Mutating a nanobody against an ArsR family transcriptional regulator

The target, an ArsR family transcriptional regulator from the Bacillus cereus group, has the sequence: MLLHDYPLKTREILIVFDLLRVMNKDNVIQPGDKELYEICGYGGPRYFKKHLDKLIHLGIINKKEINKKVILTFNNRLVAAGELGPKIFT

The binder is a nanobody (VHH) with the starting sequence: QVQLVESGGGLVQAGGSLRLSCAASGFDFSRAIFAWYRQAPGKEREWVAAIDSDGGYTKYADSVKGRFTISRDNAKNTVYLQMNSLKPEDTAVYYCYVLTYGNYWGQGTQVTVSA

Backbone model:
Amino acid sequence: MLLHDYPLKTREILIVFDLLRVMNKDNVIQPGDKELYEICGYGGPRYFKKHLDKLIHLGIINKKEINKKVILTFNNRLVAAGELGPKIFT
Amino acid sequence: QVQLVESGGGLVQAGGSLRLSCAASGFDFSRAIFAWYRQAPGKEREWVAAIDSDGGYTKYADSVKGRFTISRDNAKNTVYLQMNSLKPEDTAVYYCYVLTYGNYWGQGTQVTVSA
């Protein structure tokens, strides 16, 4: 129940779809020359950041900083089944 | 262990139809988001469609909208890509991708559309 049991609203699910659209084969989110909020259909970064931060908090998106650049990936492995379940997300 | 096995690829004439299947095992299918990607020779892998865990949301690349339909059958642990009105530019290896307690790719199935 990874995405269904998480308190994701329609907006977070739609963001996941847009991030999948710009993901490469190594699960790295690569928006090219556009901003992520633009890729996801937002007019600016403020409301988008709130939803993105929720995906990061839930462990769906991993955020790393390498050479002062922020790298976003879909996690290769969410914590073992059950460890991020109801007690973290409810 | 997670397994994704694509099938249903083949050779078809332009204007024809194919249905791809992605049979999944080794995880809770009902909780997973699935997507189809494709890769033509010499090109980057490109997203085609996505479906959420209960099928309530679907999304398609503009190049396939109206022609392709992603669906899922939770009783058979299978995701489908119905491909209608096929064009030569749809020729590619099609990959199933799942987001669950991690992310996984299938091995791909070849689709070839002849003029």

Residues are numbered sequentially along each chain, not by an antibody scheme. All structures and effects on binding described here are computed by structure prediction, not measured at the bench.

The site includes a target helix bearing Phe17, Asp18, Leu20 and Arg21, the loop from Met23 to Asn27, and the stretch from Phe74 to Leu78. The nanobody's CDR1 and CDR2 gather around target Phe17, its framework lies against the end of the helix and the following loop, and its CDR3 reaches Asn27 and the Phe74 stretch. Each mutant is compared with the parent sequence, the best design up to that point.

The double mutant Y101R, N103I, in CDR3, is a poorer predicted binder and is set aside. In the parent, Tyr101 packs against target Leu2 and makes a backbone hydrogen bond with Leu78, while Asn103 hydrogen bonds to target Asn27, Asn76 and the backbone of Asn75. Isoleucine has no polar side chain to keep these bonds, but the mutant cannot be placed reliably on the target, and the effects of the two mutations cannot be separated.

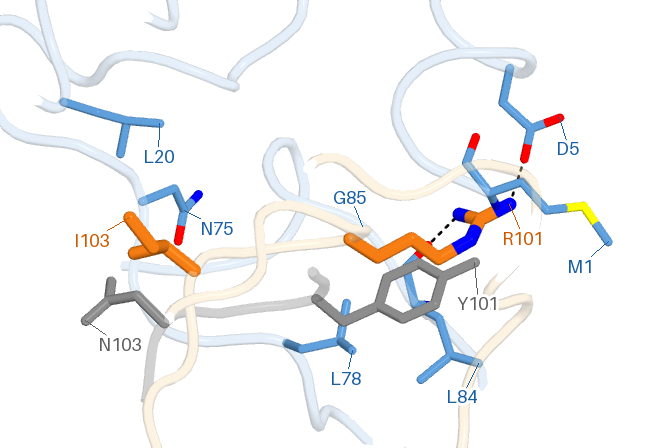
Y101R and N103I near target Asn75, Leu78 and Leu84, with old side chains gray, new ones orange and target residues blue. The close-ups each come from a single predicted structure, whose polar contacts are dashed; the text goes by what most predictions agree on, which may be fewer bonds.

N103T is predicted to improve binding and becomes the parent sequence. Thr103 keeps the hydrogen bond to target Asn27 and packs against Asn76, giving up the other bonds made by asparagine. Threonine offers a hydroxyl and a methyl on a short branched side chain, so the gain may reflect a better fit among these asparagines.

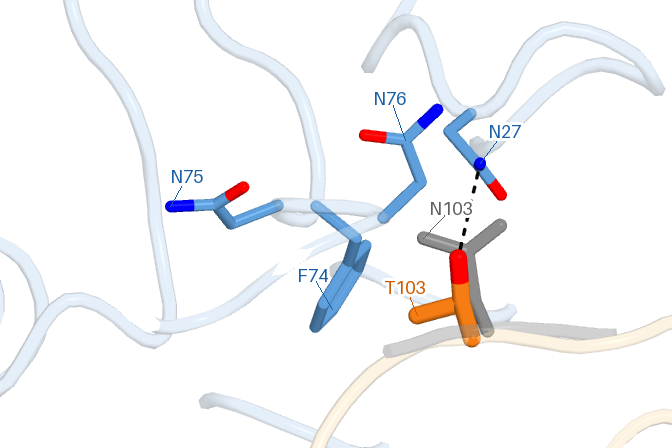
N103T with target Asn27, Phe74, Asn75 and Asn76.

With Y101T, predicted binding is essentially unchanged, and the parent stays. Tyr101, which now lies against target Leu84 and Gly85, gives way to a threonine that packs on Phe89, and binder Arg31 loses a salt bridge to target Asp5. An aromatic ring at 101 appears dispensable in this background.

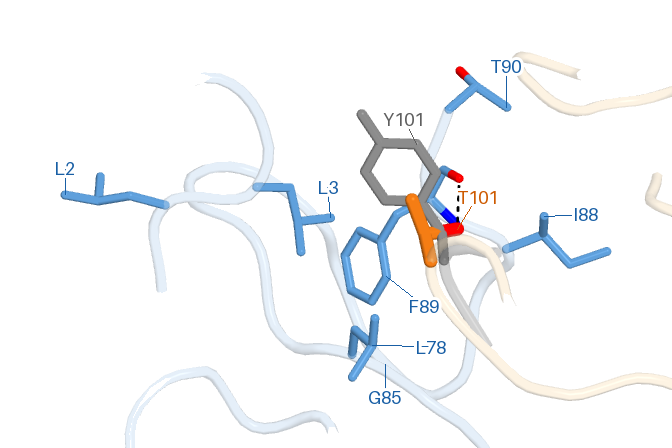
Y101T with target Leu78, Gly85, Ile88 and Phe89.

The CDR2 pair I51P, T58A is predicted to destabilize the complex severely and is dropped. Both original residues only graze target Phe17, and the mutant has no dependable pose, so contacts explain little. Proline removes a backbone NH and could distort the strand leading into CDR2, although neither mutation is tested alone.

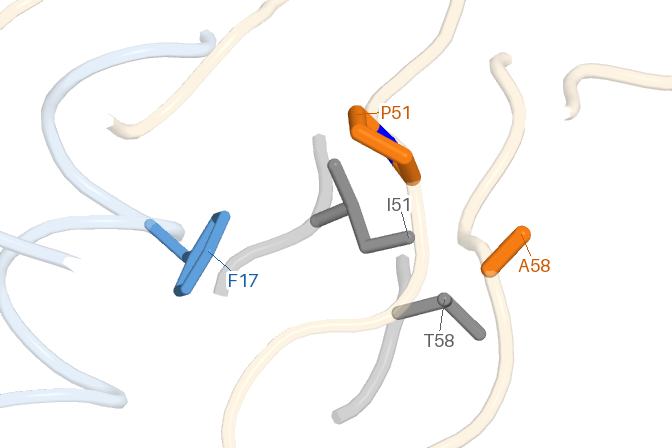
I51P and T58A with target Phe17.

G102S, in CDR3, performs about as well as the parent in silico and is not kept. Gly102 only brushes target Asn75 to Arg77, whereas serine packs on Asn76 and hydrogen bonds to the backbone of Arg77. The new bond may merely repay the cost of taking both groups out of water.

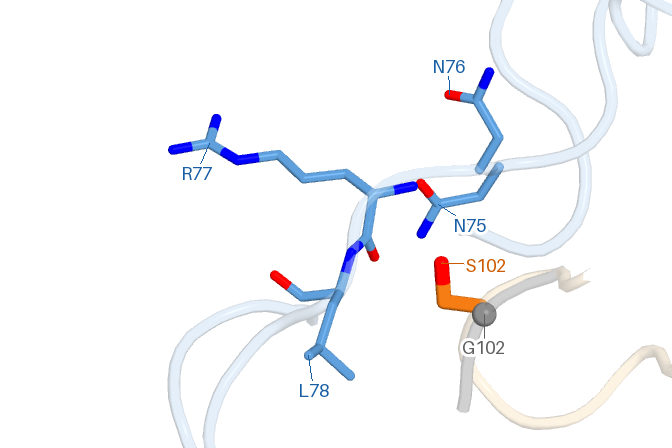
G102S with target Asn75, Asn76, Arg77 and Leu78.

Combining Y57H in CDR2 with Y101W in CDR3 gives a better predicted binder, and both mutations enter the parent sequence. Tyr57 packs on target Leu14 and Phe17, while the smaller histidine ring meets Thr10, Ile13 and Phe17, perhaps sitting more comfortably along the helix. Trp101 keeps tyrosine's contact with target Gly85 but not that with Leu84. This mutant alone cannot tell us which mutation matters.

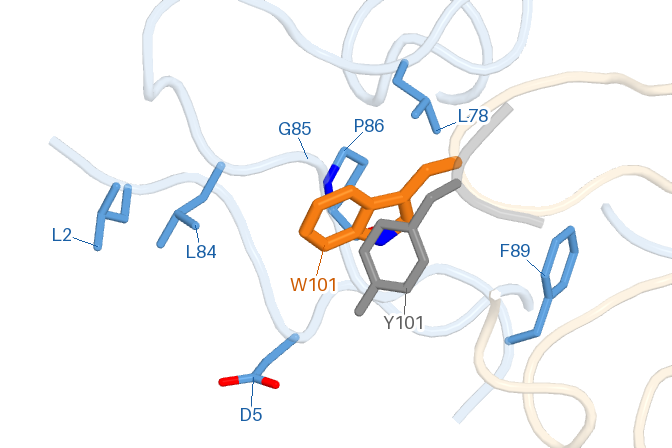
Y101W with target Leu78, Leu84, Gly85 and Pro86.

T103E sharply reduces predicted binding and is rejected. The parent's threonine hydrogen bonds to target Asn27 and the backbone of Asn75 and packs on Asn76; with glutamate, no convincing pose emerges. A longer, charged side chain probably cannot be accommodated where the short, neutral asparagine and threonine fit.

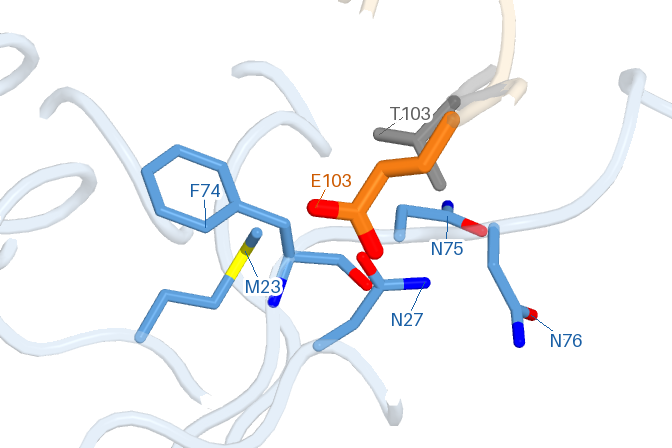
T103E laid onto the parent's pose, with target Asn27, Phe74, Asn75 and Asn76.

K59T, in CDR2, underperforms in silico, so lysine remains. Both side chains pack on target Phe17, but only lysine forms a salt bridge with Asp18. Threonine does remove a positive charge from the neighborhood of target Arg21, yet the salt bridge seems to be worth more than that relief.

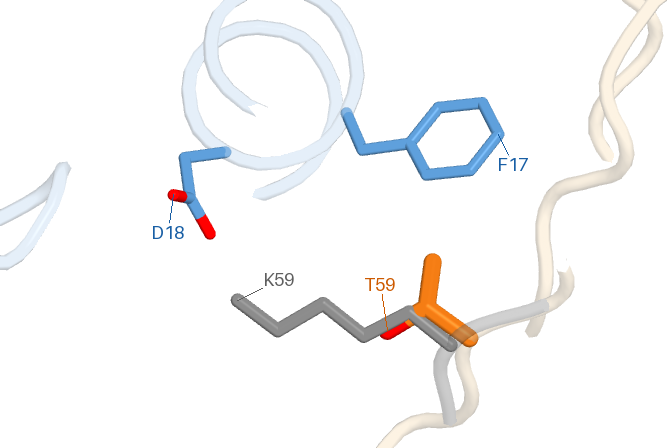
K59T with target Phe17 and Asp18.

G102E leaves predicted binding much as it was, and the parent is retained. Like glycine, the glutamate makes only glancing contact, and it forms no salt bridge with nearby target Arg77. Elsewhere, binder His57 gains a hydrogen bond to target Thr10. Position 102 presumably has room for a charge that its neighbor 103 does not.

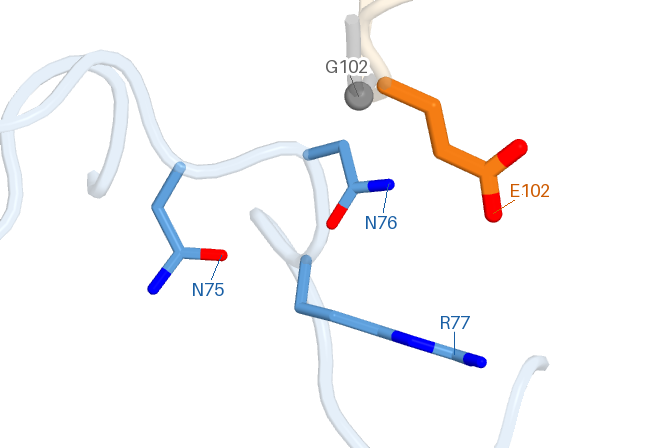
G102E with target Asn75, Asn76 and Arg77.

The reversion W101Y makes no appreciable difference to predicted binding, and tryptophan stays. Tyrosine packs on target Leu3, where tryptophan lies against Gly85. Since His57 does about as well with either ring at 101, the earlier gain from the double mutant probably owes more to Y57H.

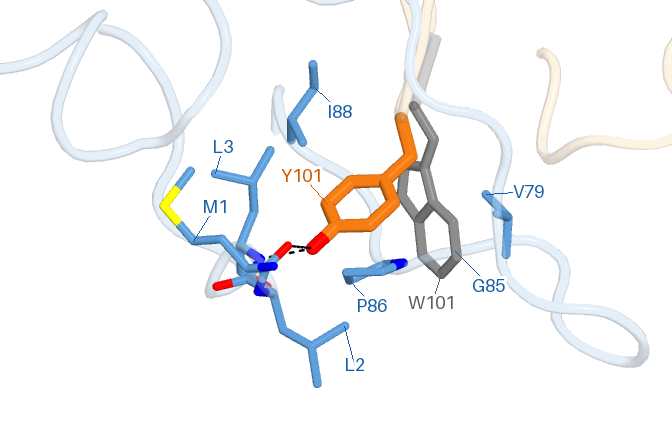
W101Y with target Leu3, Gly85, Pro86 and Ile88.

R31N, in CDR1, is predicted to stabilize the complex and is adopted as the parent sequence. Arg31 has no persistent partner in the current parent, but asparagine packs on target Lys87 and hydrogen bonds to the backbone of Ile88 and Phe89, in the C-terminal tail. Binder Asp28 also gains a salt bridge to Lys87, and Trp101 gains packing on target Leu78 and Ile88. A short amide is well suited to pairing with exposed backbone, and removing arginine's positive charge may let the lysine approach.

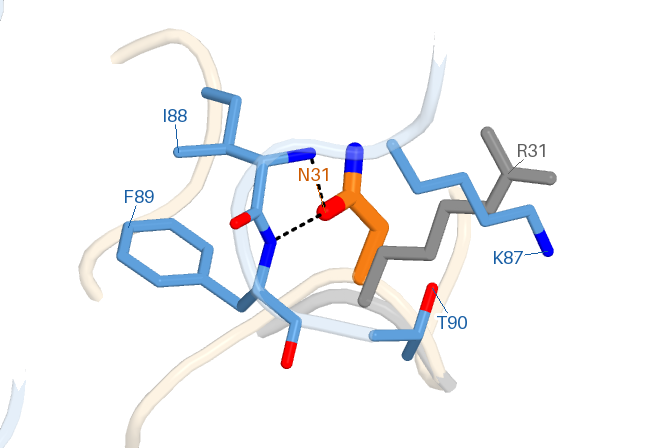
R31N with target Lys87, Ile88, Phe89 and Thr90.

Tried in this new background, T103E is again a far poorer predicted binder and is discarded. Thr103 here hydrogen bonds to target Asn27 and engages Asn76 through both packing and a backbone hydrogen bond. The glutamate mutant once more lacks a reliable pose, so the added contacts with the tail apparently cannot compensate.

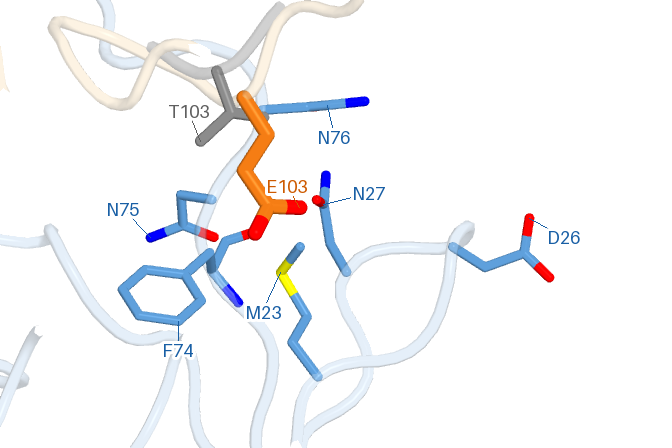
T103E laid onto the parent's pose, with target Asp26, Asn27, Asn75 and Asn76.

Predicted binding is practically unchanged by T58I, which is not carried forward. Either side chain at this CDR2 position scarcely reaches target Phe17, so the extra hydrophobic surface likely goes unused. Elsewhere, binder Trp47 loses its packing on target Leu20, and binder Lys59 is no longer close to the like charge of Arg21.

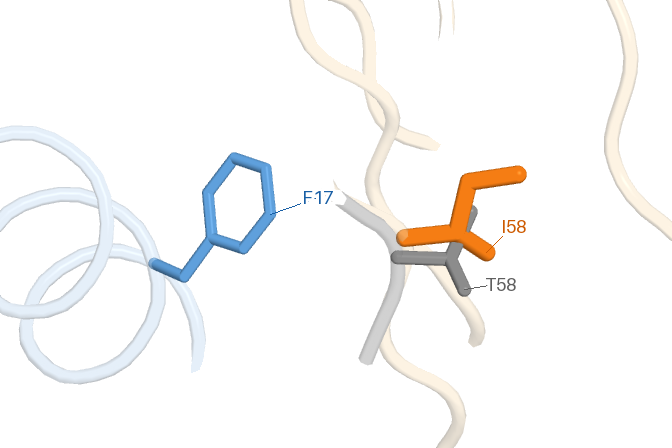
T58I with target Phe17.

K59R roughly matches the parent in silico, and lysine is kept. Arginine preserves both the packing on target Phe17 and the salt bridge with Asp18, without the close approach to Arg21. Taken with K59T, this suggests that the position needs a long, positively charged side chain, and that either will serve.

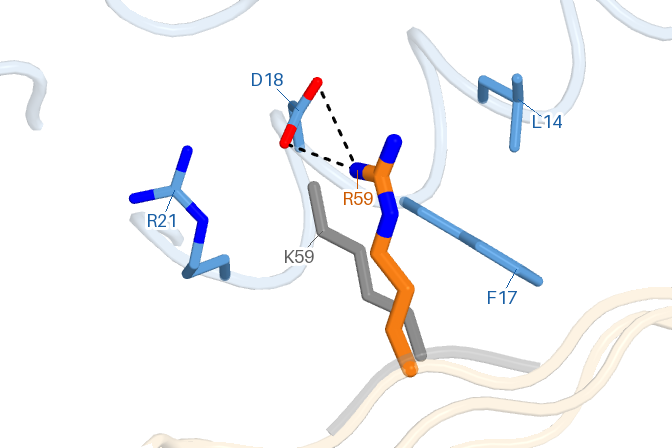
K59R with target Leu14, Phe17, Asp18 and Arg21.

I51E is predicted neither to improve nor to impair binding, so the parent stands. Glutamate, like isoleucine, hardly meets target Phe17. Other contacts are traded: binder His57 adds contacts with target Thr10 and Ile13, Tyr104 replaces Trp101 against target Leu78, and Thr103 loses its backbone bond to Asn76. Tolerance of this mutation and of T58I is consistent with a backbone problem in the I51P, T58A mutant, though it does not prove one.

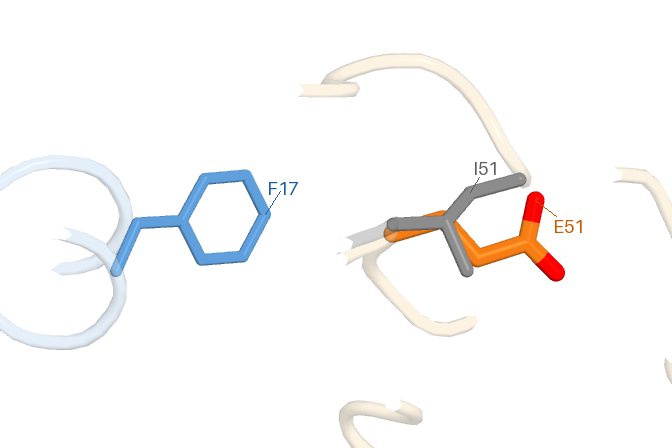
I51E with target Phe17.

The CDR1 mutant D28E is about as good a predicted binder as the parent and is not taken up. Asp28 forms a salt bridge with target Lys87, whereas the longer glutamate finds no lasting partner. That bridge therefore seems to contribute little and is unlikely to be the main reason for the gain from R31N.

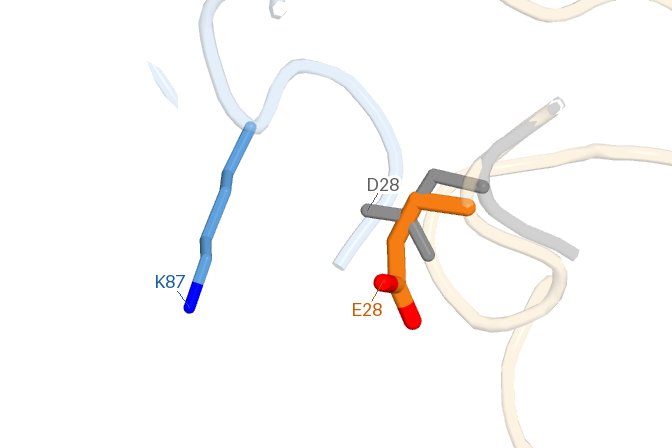
D28E with target Lys87.

Together, S53P in CDR2 and W101Y leave predicted binding about level, and neither is retained. Proline gives up serine's hydrogen bond to the backbone of target Phe89 but packs on Phe89 and Thr90. Tyrosine keeps tryptophan's contacts with target Ala81 and Ile88, loses Leu78 and Gly82, and hydrogen bonds to the backbone of Gly85 and Pro86. Binder His57 also picks up target Leu14. The gains and losses may simply cancel.

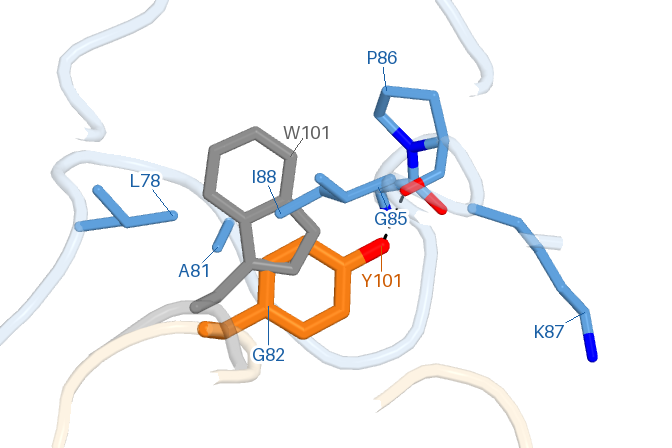
W101Y with target Leu78, Ala81, Gly85, Pro86 and Ile88.

L99T, in CDR3, is predicted to impair binding greatly, and leucine stays. Leu99 packs among target Ile60, Phe74 and Phe89, and the mutant yields no trustworthy pose. Threonine is shorter and more polar, so it would probably leave this hydrophobic pocket underfilled and place a hydroxyl where it has no partner.

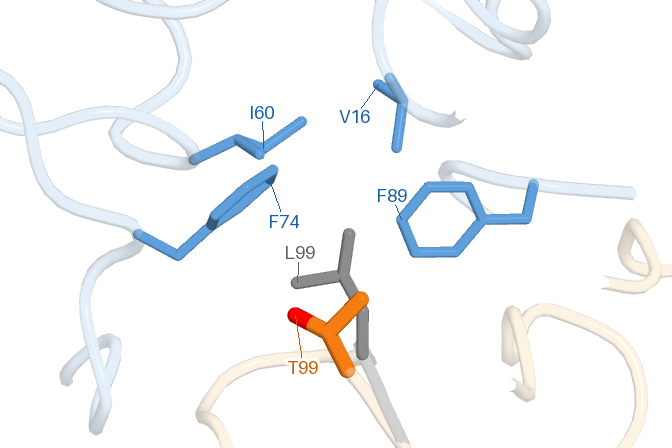
L99T laid onto the parent's pose, with target Val16, Ile60, Phe74 and Phe89.

The best design overall carries R31N, Y57H, Y101W and N103T. It is a far better predicted binder than the starting nanobody, and its interface is modelled with confidence. Its sequence is: QVQLVESGGGLVQAGGSLRLSCAASGFDFSNAIFAWYRQAPGKEREWVAAIDSDGGHTKYADSVKGRFTISRDNAKNTVYLQMNSLKPEDTAVYYCYVLTWGTYWGQGTQVTVSA

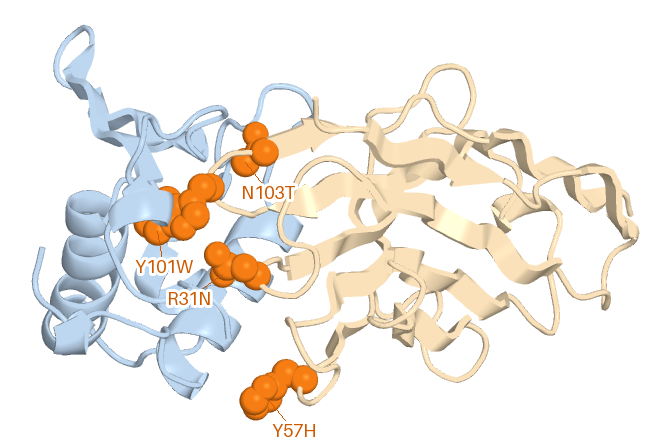
The final complex, with the target pale blue, the binder pale orange and the side chains that differ from the start as orange spheres.

Against this target, the predictions favor a hydrophobic center with well-placed polar groups around it. They favor leucine at binder position 99 to fill the pocket of target Ile60, Phe74 and Phe89. At 103 they favor a short, neutral, polar side chain that bonds to target Asn27, with threonine ahead of asparagine. Position 59 is best with lysine or arginine to pair with target Asp18, position 31 with asparagine to bond to the backbone of the target's tail, and position 57 probably with histidine against the helix. Binder Ile33, Ala50 and Tyr97 and the framework residues Tyr37, Arg45, Trp47 and Trp105 also line the modelled interface, but their importance is untested.

Positions 28, 51, 58, 101 and 102 each accept at least one alternative with little predicted effect. The predictions argue against glutamate at 103, threonine at 99 and loss of the positive charge at 59, and against the pairs I51P with T58A and Y101R with N103I, in which the responsible mutation remains unknown.